# Designing a minibinder for TsaE

The target is the tRNA threonylcarbamoyladenosine biosynthesis protein TsaE from Trueperaceae.

Target sequence: MICSIKLESLEATNLLASTILRKCSFGSLLLLTGPMGIGKTTLVQYIAAQLHSKARVTSPTYTLIHEYPTSSGVLTHIDAFQLPGSESLIRFGLDDYLERSRLVVVEWGEDLRKPYPEAMHIDLVSHDGIRVAQIFIPRTHQRKVAE

Starting binder: EVEFRFREEGGRLYLYVRQNGRERRYRVLEIEYDDNGRVVLVRALSDDDDDDYELIIIFARPRR

Modelled complex:
């Protein structure tokens, strides 16, 4: 039964989404990395659902930015795959999105780690055929921003 | 690909994570198991001098 296998996988994705939302306050930046097809956009779908959005979440690879209304603010979904480097988003006004968004999620956003050391980073990988999420939560957001 | 190893050292539990030719050690704070006794969540702290972060690992296991 294909549904049984997906239910176990869906439960883990829901746990991941809820873990993210407990750790991310309004205006937080979340960086997603991992190979194509590993489930980055699917995770955004689960985040949107837990924020009670009715929007259809689709990959913004070619449009760059999608914005989804939610019960607690806008979920901003960015795919930096086509950019020469995700730090280009700074020139596109990433800080303005952070100020206005419940959460900004950037797929392929690894170049933003240095300019945004407080950002949460999730790396989706495989281990022995099992999908694994590694969630890196920098302690700098728990310390003062002045550092 | 990523590899995980648990190791007890000096009465403390550590997680070694090998990825992209690098190995890092984390001090384990919490492990959650499914009904079959398999690890589904690990919460750990980085052991690095310059970068302190919390690492949470979630294993998306298929039904058996």
């Amino acid at each position: 039964m294909i549904c049984s296998i997906k239910l176990e996988s869906l439960e883990a994705t829901n746990l991941l989404a809820s873990t993210i939302l407990r750790k991310c306050s309004f205006g937080s930046l979340l960086l997603l990395t991992g190979p194509m097809g590993i489930g980055k956009t699917t995770l955004v779908q689960y985040i949107a659902a837990q924020l009670h959005s009715k929007a259809r979440v689709t990959s913004p690879t070619y449009t760059l930015i999608h914005e989804y209304p939610t019960s607690s603010g806008v979920l901003t979904h960015i795919d930096a795959f086509q950019l020469p480097g995700s730090e280009s988003l700074i020139r596109f006004g990433l800080d303005d999105y952070l100020e206005r968004s419940r959460l900004v999620v950037v797929e392929w956003g690894e170049d933003l780690r240095k300019p945004y050391p407080e950002a949460m980073h999730i790396d989706l990988v495989s281990h022995d055929g099992i999908r694994v999420a590694q969630i890196f939560i920098p302690r700098t957001h728990q310390r003062k921003v002045a550092e | 690909e990523v590899e995980f190893r648990f190791r007890e050292e000096g009465g403390r539990l550590y997680l070694y994570v090998r990825q992209n030719g690098r190995e890092r050690r984390y001090r384990v704070l919490e492990i959650e198991y499914d009904d079959n006794g398999r690890v589904v969540l690990v919460r750990a702290l980085s052991d690095d001098d310059d970068d302190d972060y919390e690492l949470i690992i979630i294993f998306a296991r298929p039904r058996r």

All structures and outcomes here come from computer prediction, not from measurement.

## The fifth strand and the N-terminal region

Round 1. What do the substitutions L45Y and L55Q do to the starting design, our first incumbent?

Result: Predicted binding is far weaker, and no reliable pose emerges. In the incumbent, Leu55 on the binder's fifth strand packs against target Gln134 and Phe136, while Leu45 has no steady contact. Losing that nonpolar packing may matter, but the two substitutions cannot be separated.

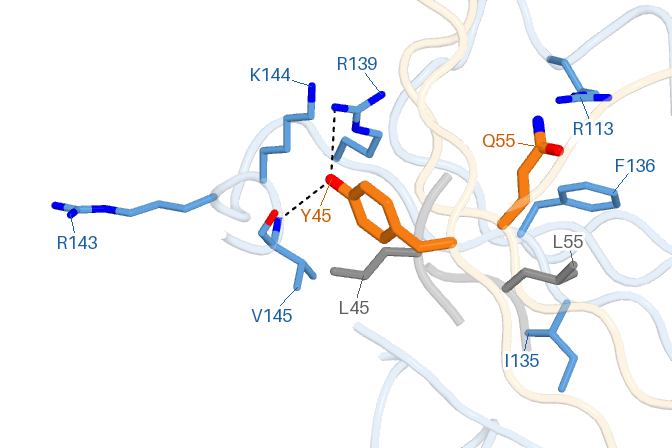
L55Q and L45Y with target residues including Ile135, Phe136 and Arg139; old side chains are gray, new ones orange and the target's blue. In every panel, a dashed line is a polar contact in that particular model; the text follows the consensus of the predictions, so the two can differ.

Round 2. What about L55D alone?

Result: Predicted binding again weakens greatly, with no dependable pose. A short, charged aspartate is probably a poor replacement for leucine against the ring of target Phe136.

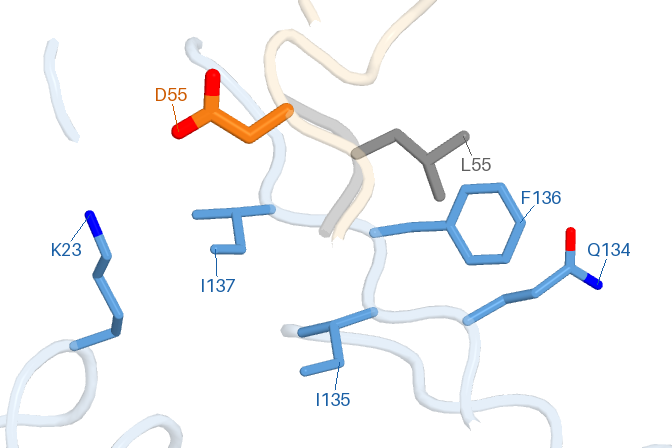
L55D laid onto the incumbent's pose, with target Gln134, Ile135 and Phe136.

Round 3. How do F4L and L41I fare together?

Result: Predicted binding is about the same. On the binder's first strand, Leu4 keeps phenylalanine's contact with target His127 but loses Val132. On the fourth, Ile41 packs against target Leu7, where leucine only grazed Leu15. Gains and losses may cancel.

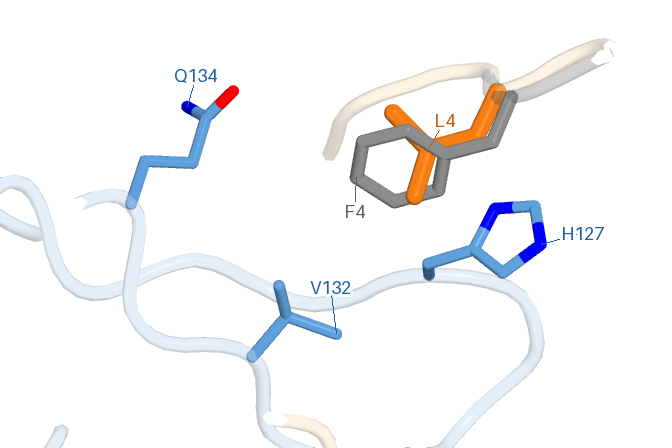
F4L with target His127, Val132 and Gln134.

Round 4. What follows from Y53W, on the fifth strand?

Result: Predicted binding is weaker. Either ring rests against target Phe136, and binder Arg63 even gains a salt bridge to target Glu8, so the contacts do not explain the decline.

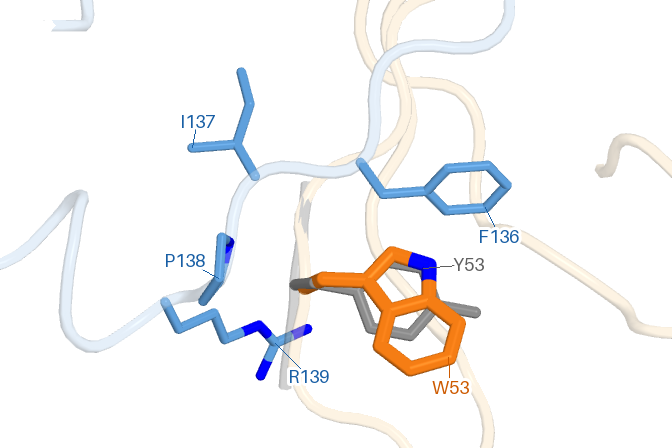
Y53W with target Phe136, Ile137, Pro138 and Arg139.

Round 5. Does E8R, a charge reversal on the first strand, matter?

Result: Predicted binding hardly moves. Neither side chain has a steady contact with the target.

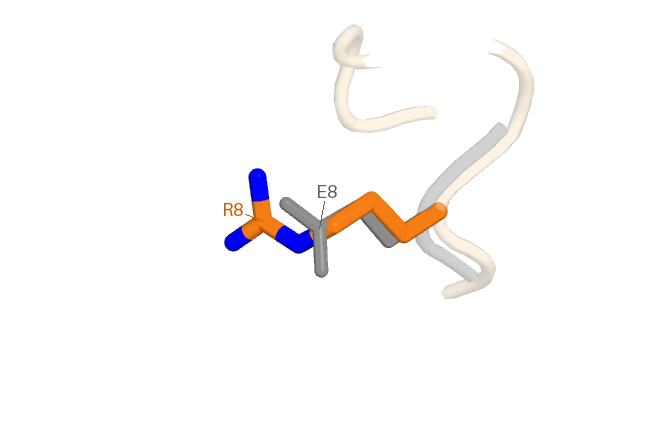
E8R, with no target residue close enough to draw.

## Along and beside the paired strands

Round 6. What happens with I57P and A60F?

Result: Predicted binding is much weaker, and the binder cannot be placed with confidence. Binder Ile57 only brushes target Val132 and Ala133, but it sits within the fifth strand, which pairs with the target's backbone; binder Ala60 bonds to target Arg131 in that pairing. Proline could distort the strand, though neither substitution is tested alone.

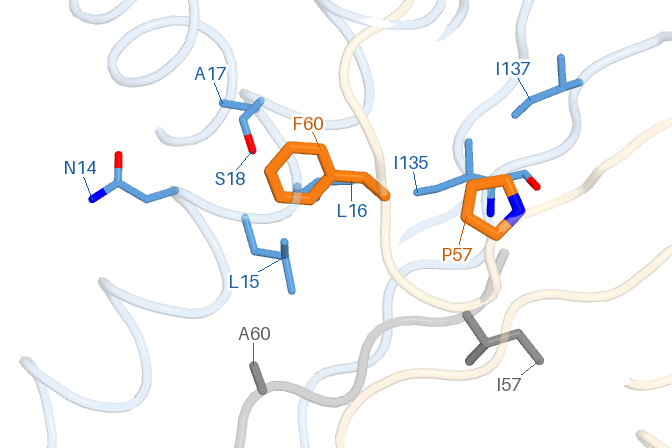
I57P and A60F laid onto the incumbent's pose, with target residues including Leu15, Leu16 and Ile135.

Round 7. How does I56L compare?

Result: Predicted binding is essentially unchanged. Leucine keeps the backbone bond and packing with target Ile135 but loses Ile137. The salt bridge from binder Glu54 to target Lys23 also goes, suggesting it is dispensable.

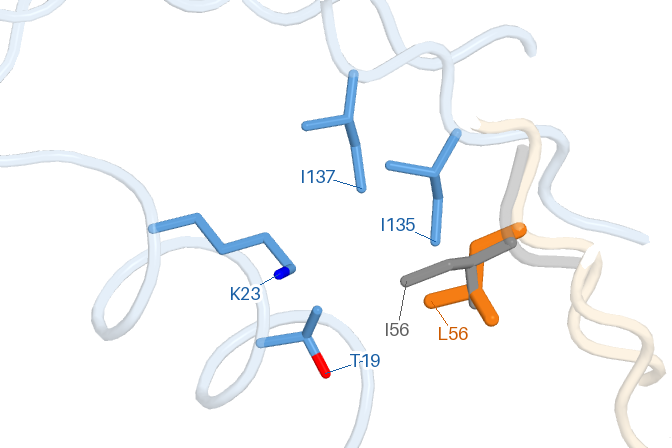
I56L with target Thr19, Lys23, Ile135 and Ile137.

Round 8. What do V2I and L45I bring?

Result: Predicted binding stays level. Binder Ile2 extends valine's packing from target Val125 to His127 and Gln134, while binder Phe4 loses His127, so the contact may simply change hands. Binder position 45 still has no steady partner.

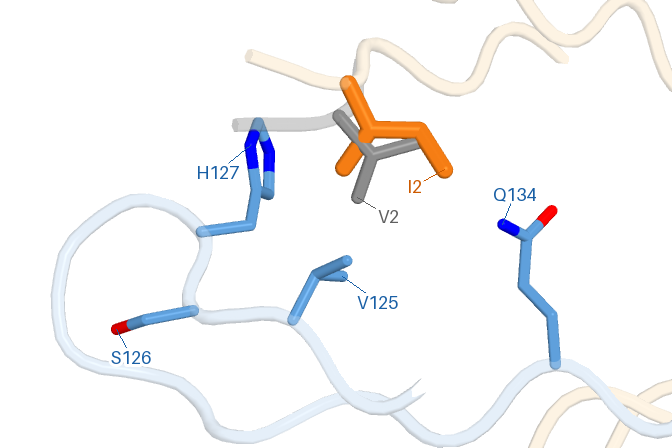
V2I with target Val125, Ser126, His127 and Gln134.

Round 9. What is the effect of A60W?

Result: There is little change in predicted binding. Tryptophan keeps the backbone bond to target Arg131, packs widely against target residues including Ala12, Leu16 and Ala133, and hydrogen-bonds to Ser9 and Thr13. A large ring evidently fits, but more contacts need not mean a better design.

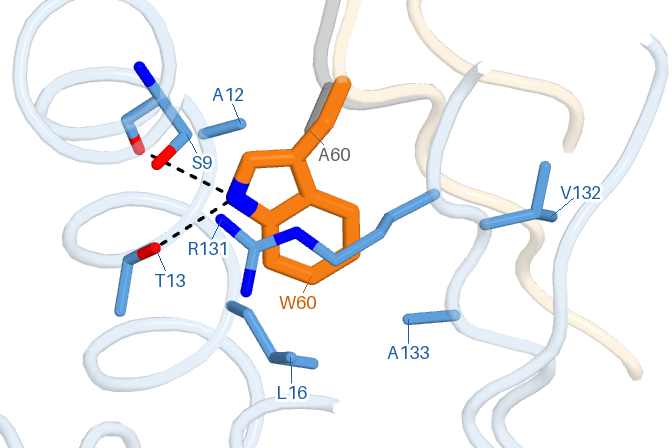
A60W with target residues including Ser9, Ala12, Thr13, Leu16 and Arg131.

## Chain ends, loops and the fifth strand

Round 10. How does R63S, in the binder's tail, turn out?

Result: Predicted binding holds steady. Serine gives up arginine's packing and backbone hydrogen bond with target Glu8, so these seem to contribute little.

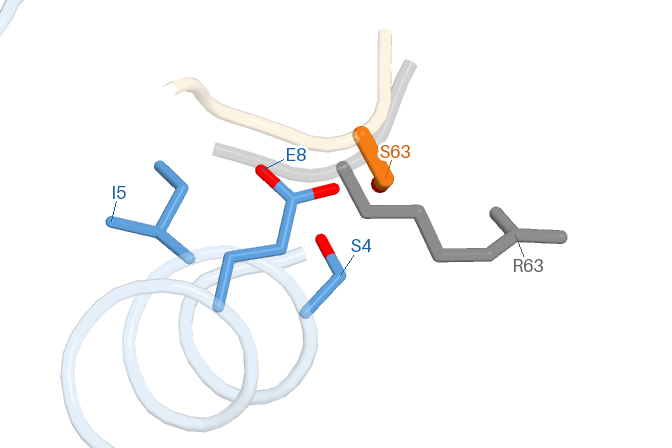
R63S with target Ser4, Ile5 and Glu8.

Round 11. What comes of E1K with L55A?

Result: Predicted binding weakens. Binder Glu1 only skims target Ser126 to Asp128, and lysine finds no steady partner. Binder Ala55 loses leucine's packing on target Gln134 and Phe136, and binder Ile58 loses target Ile135, although binder Ile57 picks up Gln134. Given round 2, losing the leucine is the likelier cause.

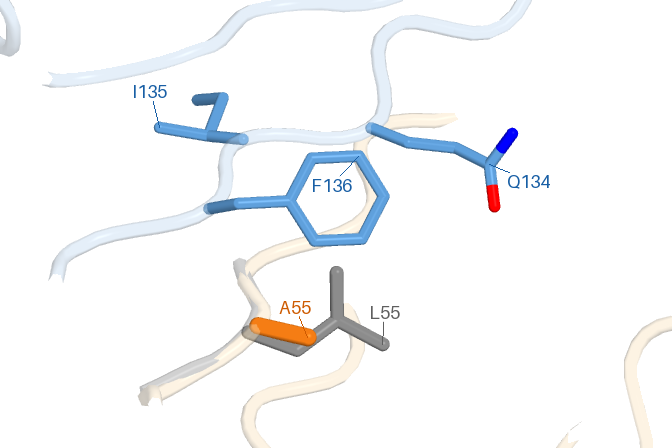
L55A with target Gln134, Ile135 and Phe136.

Round 12. Does N36R change anything?

Result: Predicted binding is much as before. This binder loop position has no lasting target contact with either side chain.

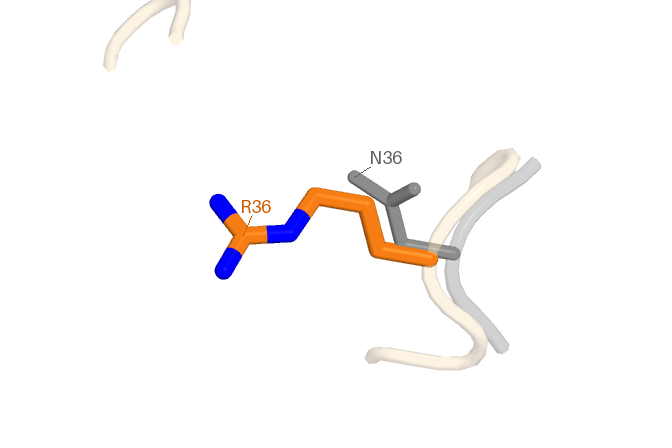
N36R, with no target residue close enough to draw.

Round 13. Where do E54P and R64K lead?

Result: Far weaker binding is predicted, without a trustworthy pose. Binder Glu54 forms a backbone bond with target Ile137 and a salt bridge with Lys23, whereas binder Arg64 hardly reaches target Glu8. Proline lacks a backbone NH and suits strands poorly, making it the main suspect, though it is not tested alone.

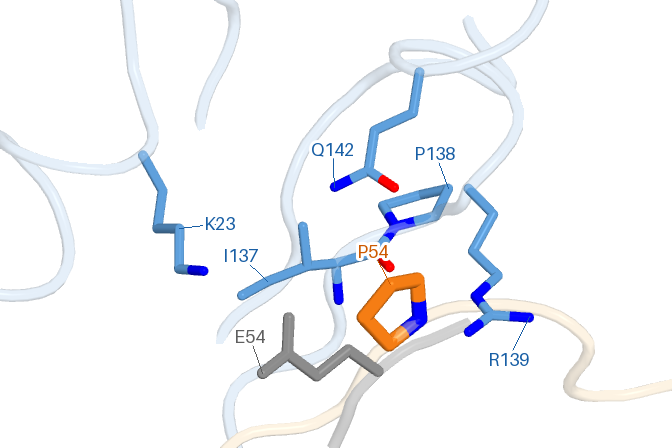
E54P laid onto the incumbent's pose, with target residues including Lys23, Ile137 and Arg139.

## The third strand and the ends of the pairing

Round 14. What does E32F do on the binder's third strand?

Result: Predicted binding is stronger, and this design becomes the incumbent. Glutamate has no steady contact, whereas phenylalanine packs against target Ile5, probably covering a nonpolar surface near the target's N-terminus. Binder Val2 also gains a backbone bond to target Ser126.

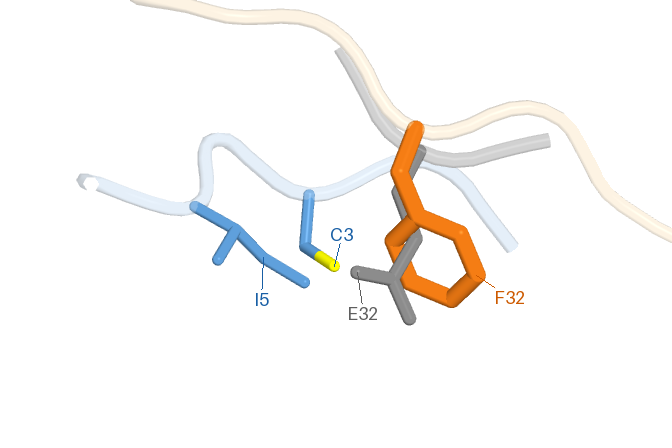
E32F with target Cys3 and Ile5.

Round 15. How do A60D and R61Y compare with this incumbent?

Result: Stronger binding is predicted, and both substitutions are carried forward. Binder Asp60 keeps the backbone bond to target Arg131, adds a salt bridge to it and packs against target Ala12. Binder Tyr61 lies against target Ile130, as arginine did. The charge pair is a plausible reason, but tyrosine may also help.

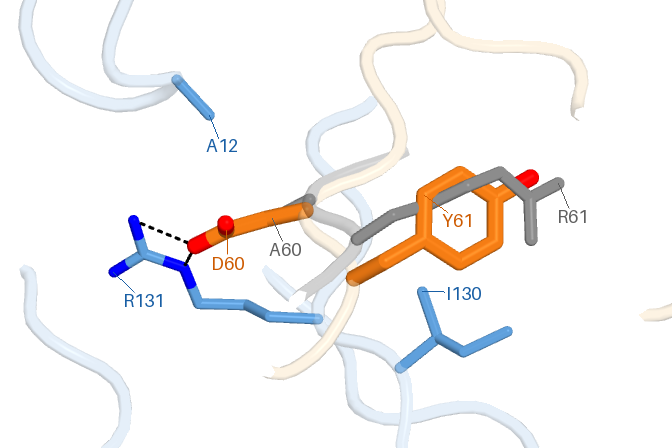
A60D and R61Y with target Ala12, Ile130 and Arg131.

Round 16. What about Y33I with I57V?

Result: Predicted binding is comparable, and the incumbent stays. Binder Ile33 gives up tyrosine's packing on target Ser4 and only grazes Ile5. Binder Val57, like isoleucine, suits a strand and lightly touches target Val132 and Ala133.

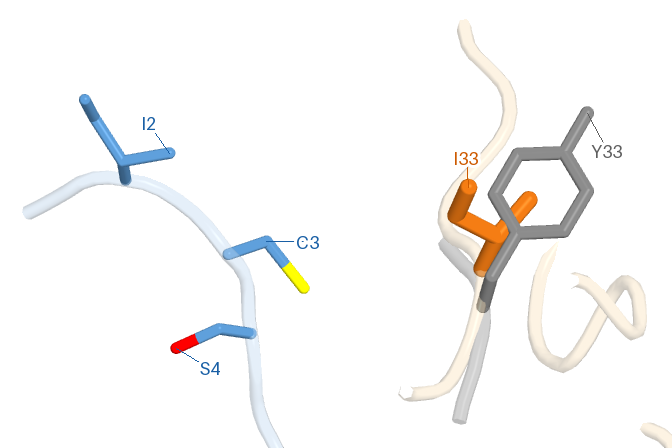
Y33I with target Ile2, Cys3 and Ser4.

Round 17. How does V2A fare?

Result: No real change in predicted binding follows. Alanine loses valine's packing on target Val125 and His127, but its backbone bonds to Ser126 and His127. Side-chain size seems unimportant here.

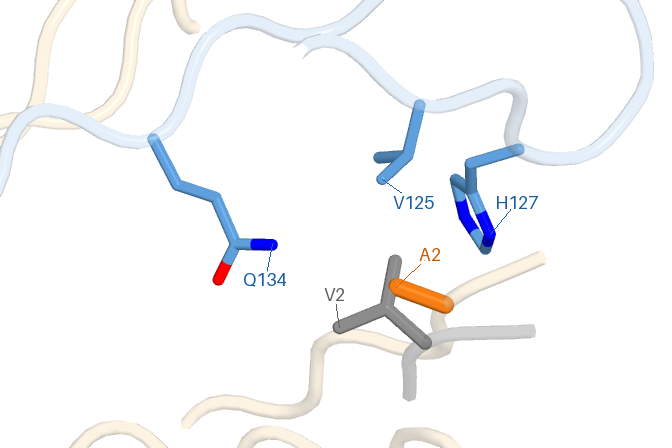
V2A with target Val125, His127 and Gln134.

Round 18. What does R22E do?

Result: Predicted binding remains similar. This position on the binder's third strand has no steady target contact with either charge.

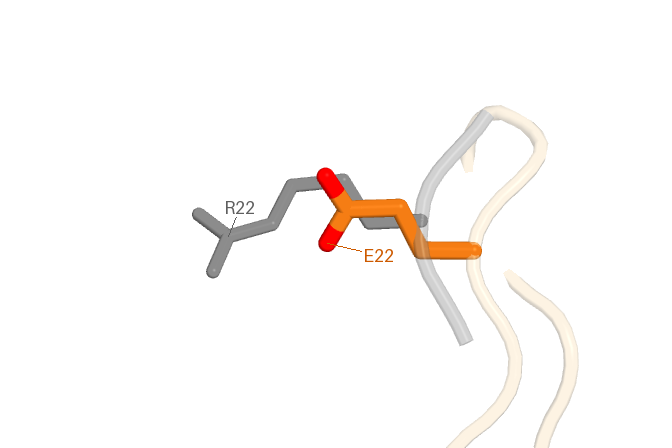
R22E, with no target residue close enough to draw.

Round 19. What is the outcome of D35P?

Result: Predicted binding is about equal to the incumbent's. Aspartate packs against target Lys6, while proline only skims Lys6, Leu7 and Glu8. This proline is probably tolerated because it sits in a binder loop, outside the strand pairing.

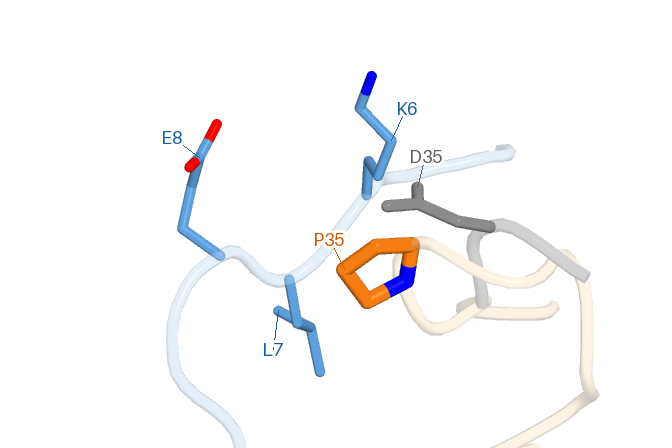
D35P with target Lys6, Leu7 and Glu8.

## What the target wants

The best design is the one from round 15, carrying E32F, A60D and R61Y. Its modelled interface is confident, and its predicted binding is far stronger than the starting design's.

Final binder: EVEFRFREEGGRLYLYVRQNGRERRYRVLEIFYDDNGRVVLVRALSDDDDDDYELIIIFDYPRR

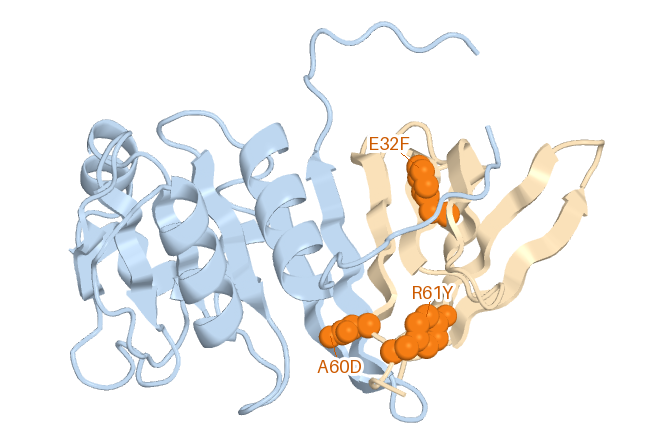
The final complex, with the target pale blue, the binder pale orange and side chains that differ from the start as orange spheres.

The predictions favor an unbroken strand pairing, in which binder positions 52, 54, 56, 58 and 60 form backbone bonds with target Arg139, Ile137, Ile135, Ala133 and Arg131, respectively. Along it, they favor leucine at binder position 55 and tyrosine over tryptophan at 53, both against target Phe136. Isoleucine or leucine serves at binder position 56. Binder Ile58 and Phe59, never varied, pack against target Leu15, Leu16 and Ile135, and against Val132, respectively.

The predicted gains come from binder Phe32 against target Cys3 and Ile5, and from binder Asp60 and Tyr61 together, beside target Arg131 and Ile130.

The predictions argue against polar, charged or very small side chains at binder position 55, and against proline within the paired strand, although only L55D is tested alone. Added bulk at binder position 60 brings no predicted benefit, nor do charge changes at binder positions 8, 22 and 36, which lack steady target contacts.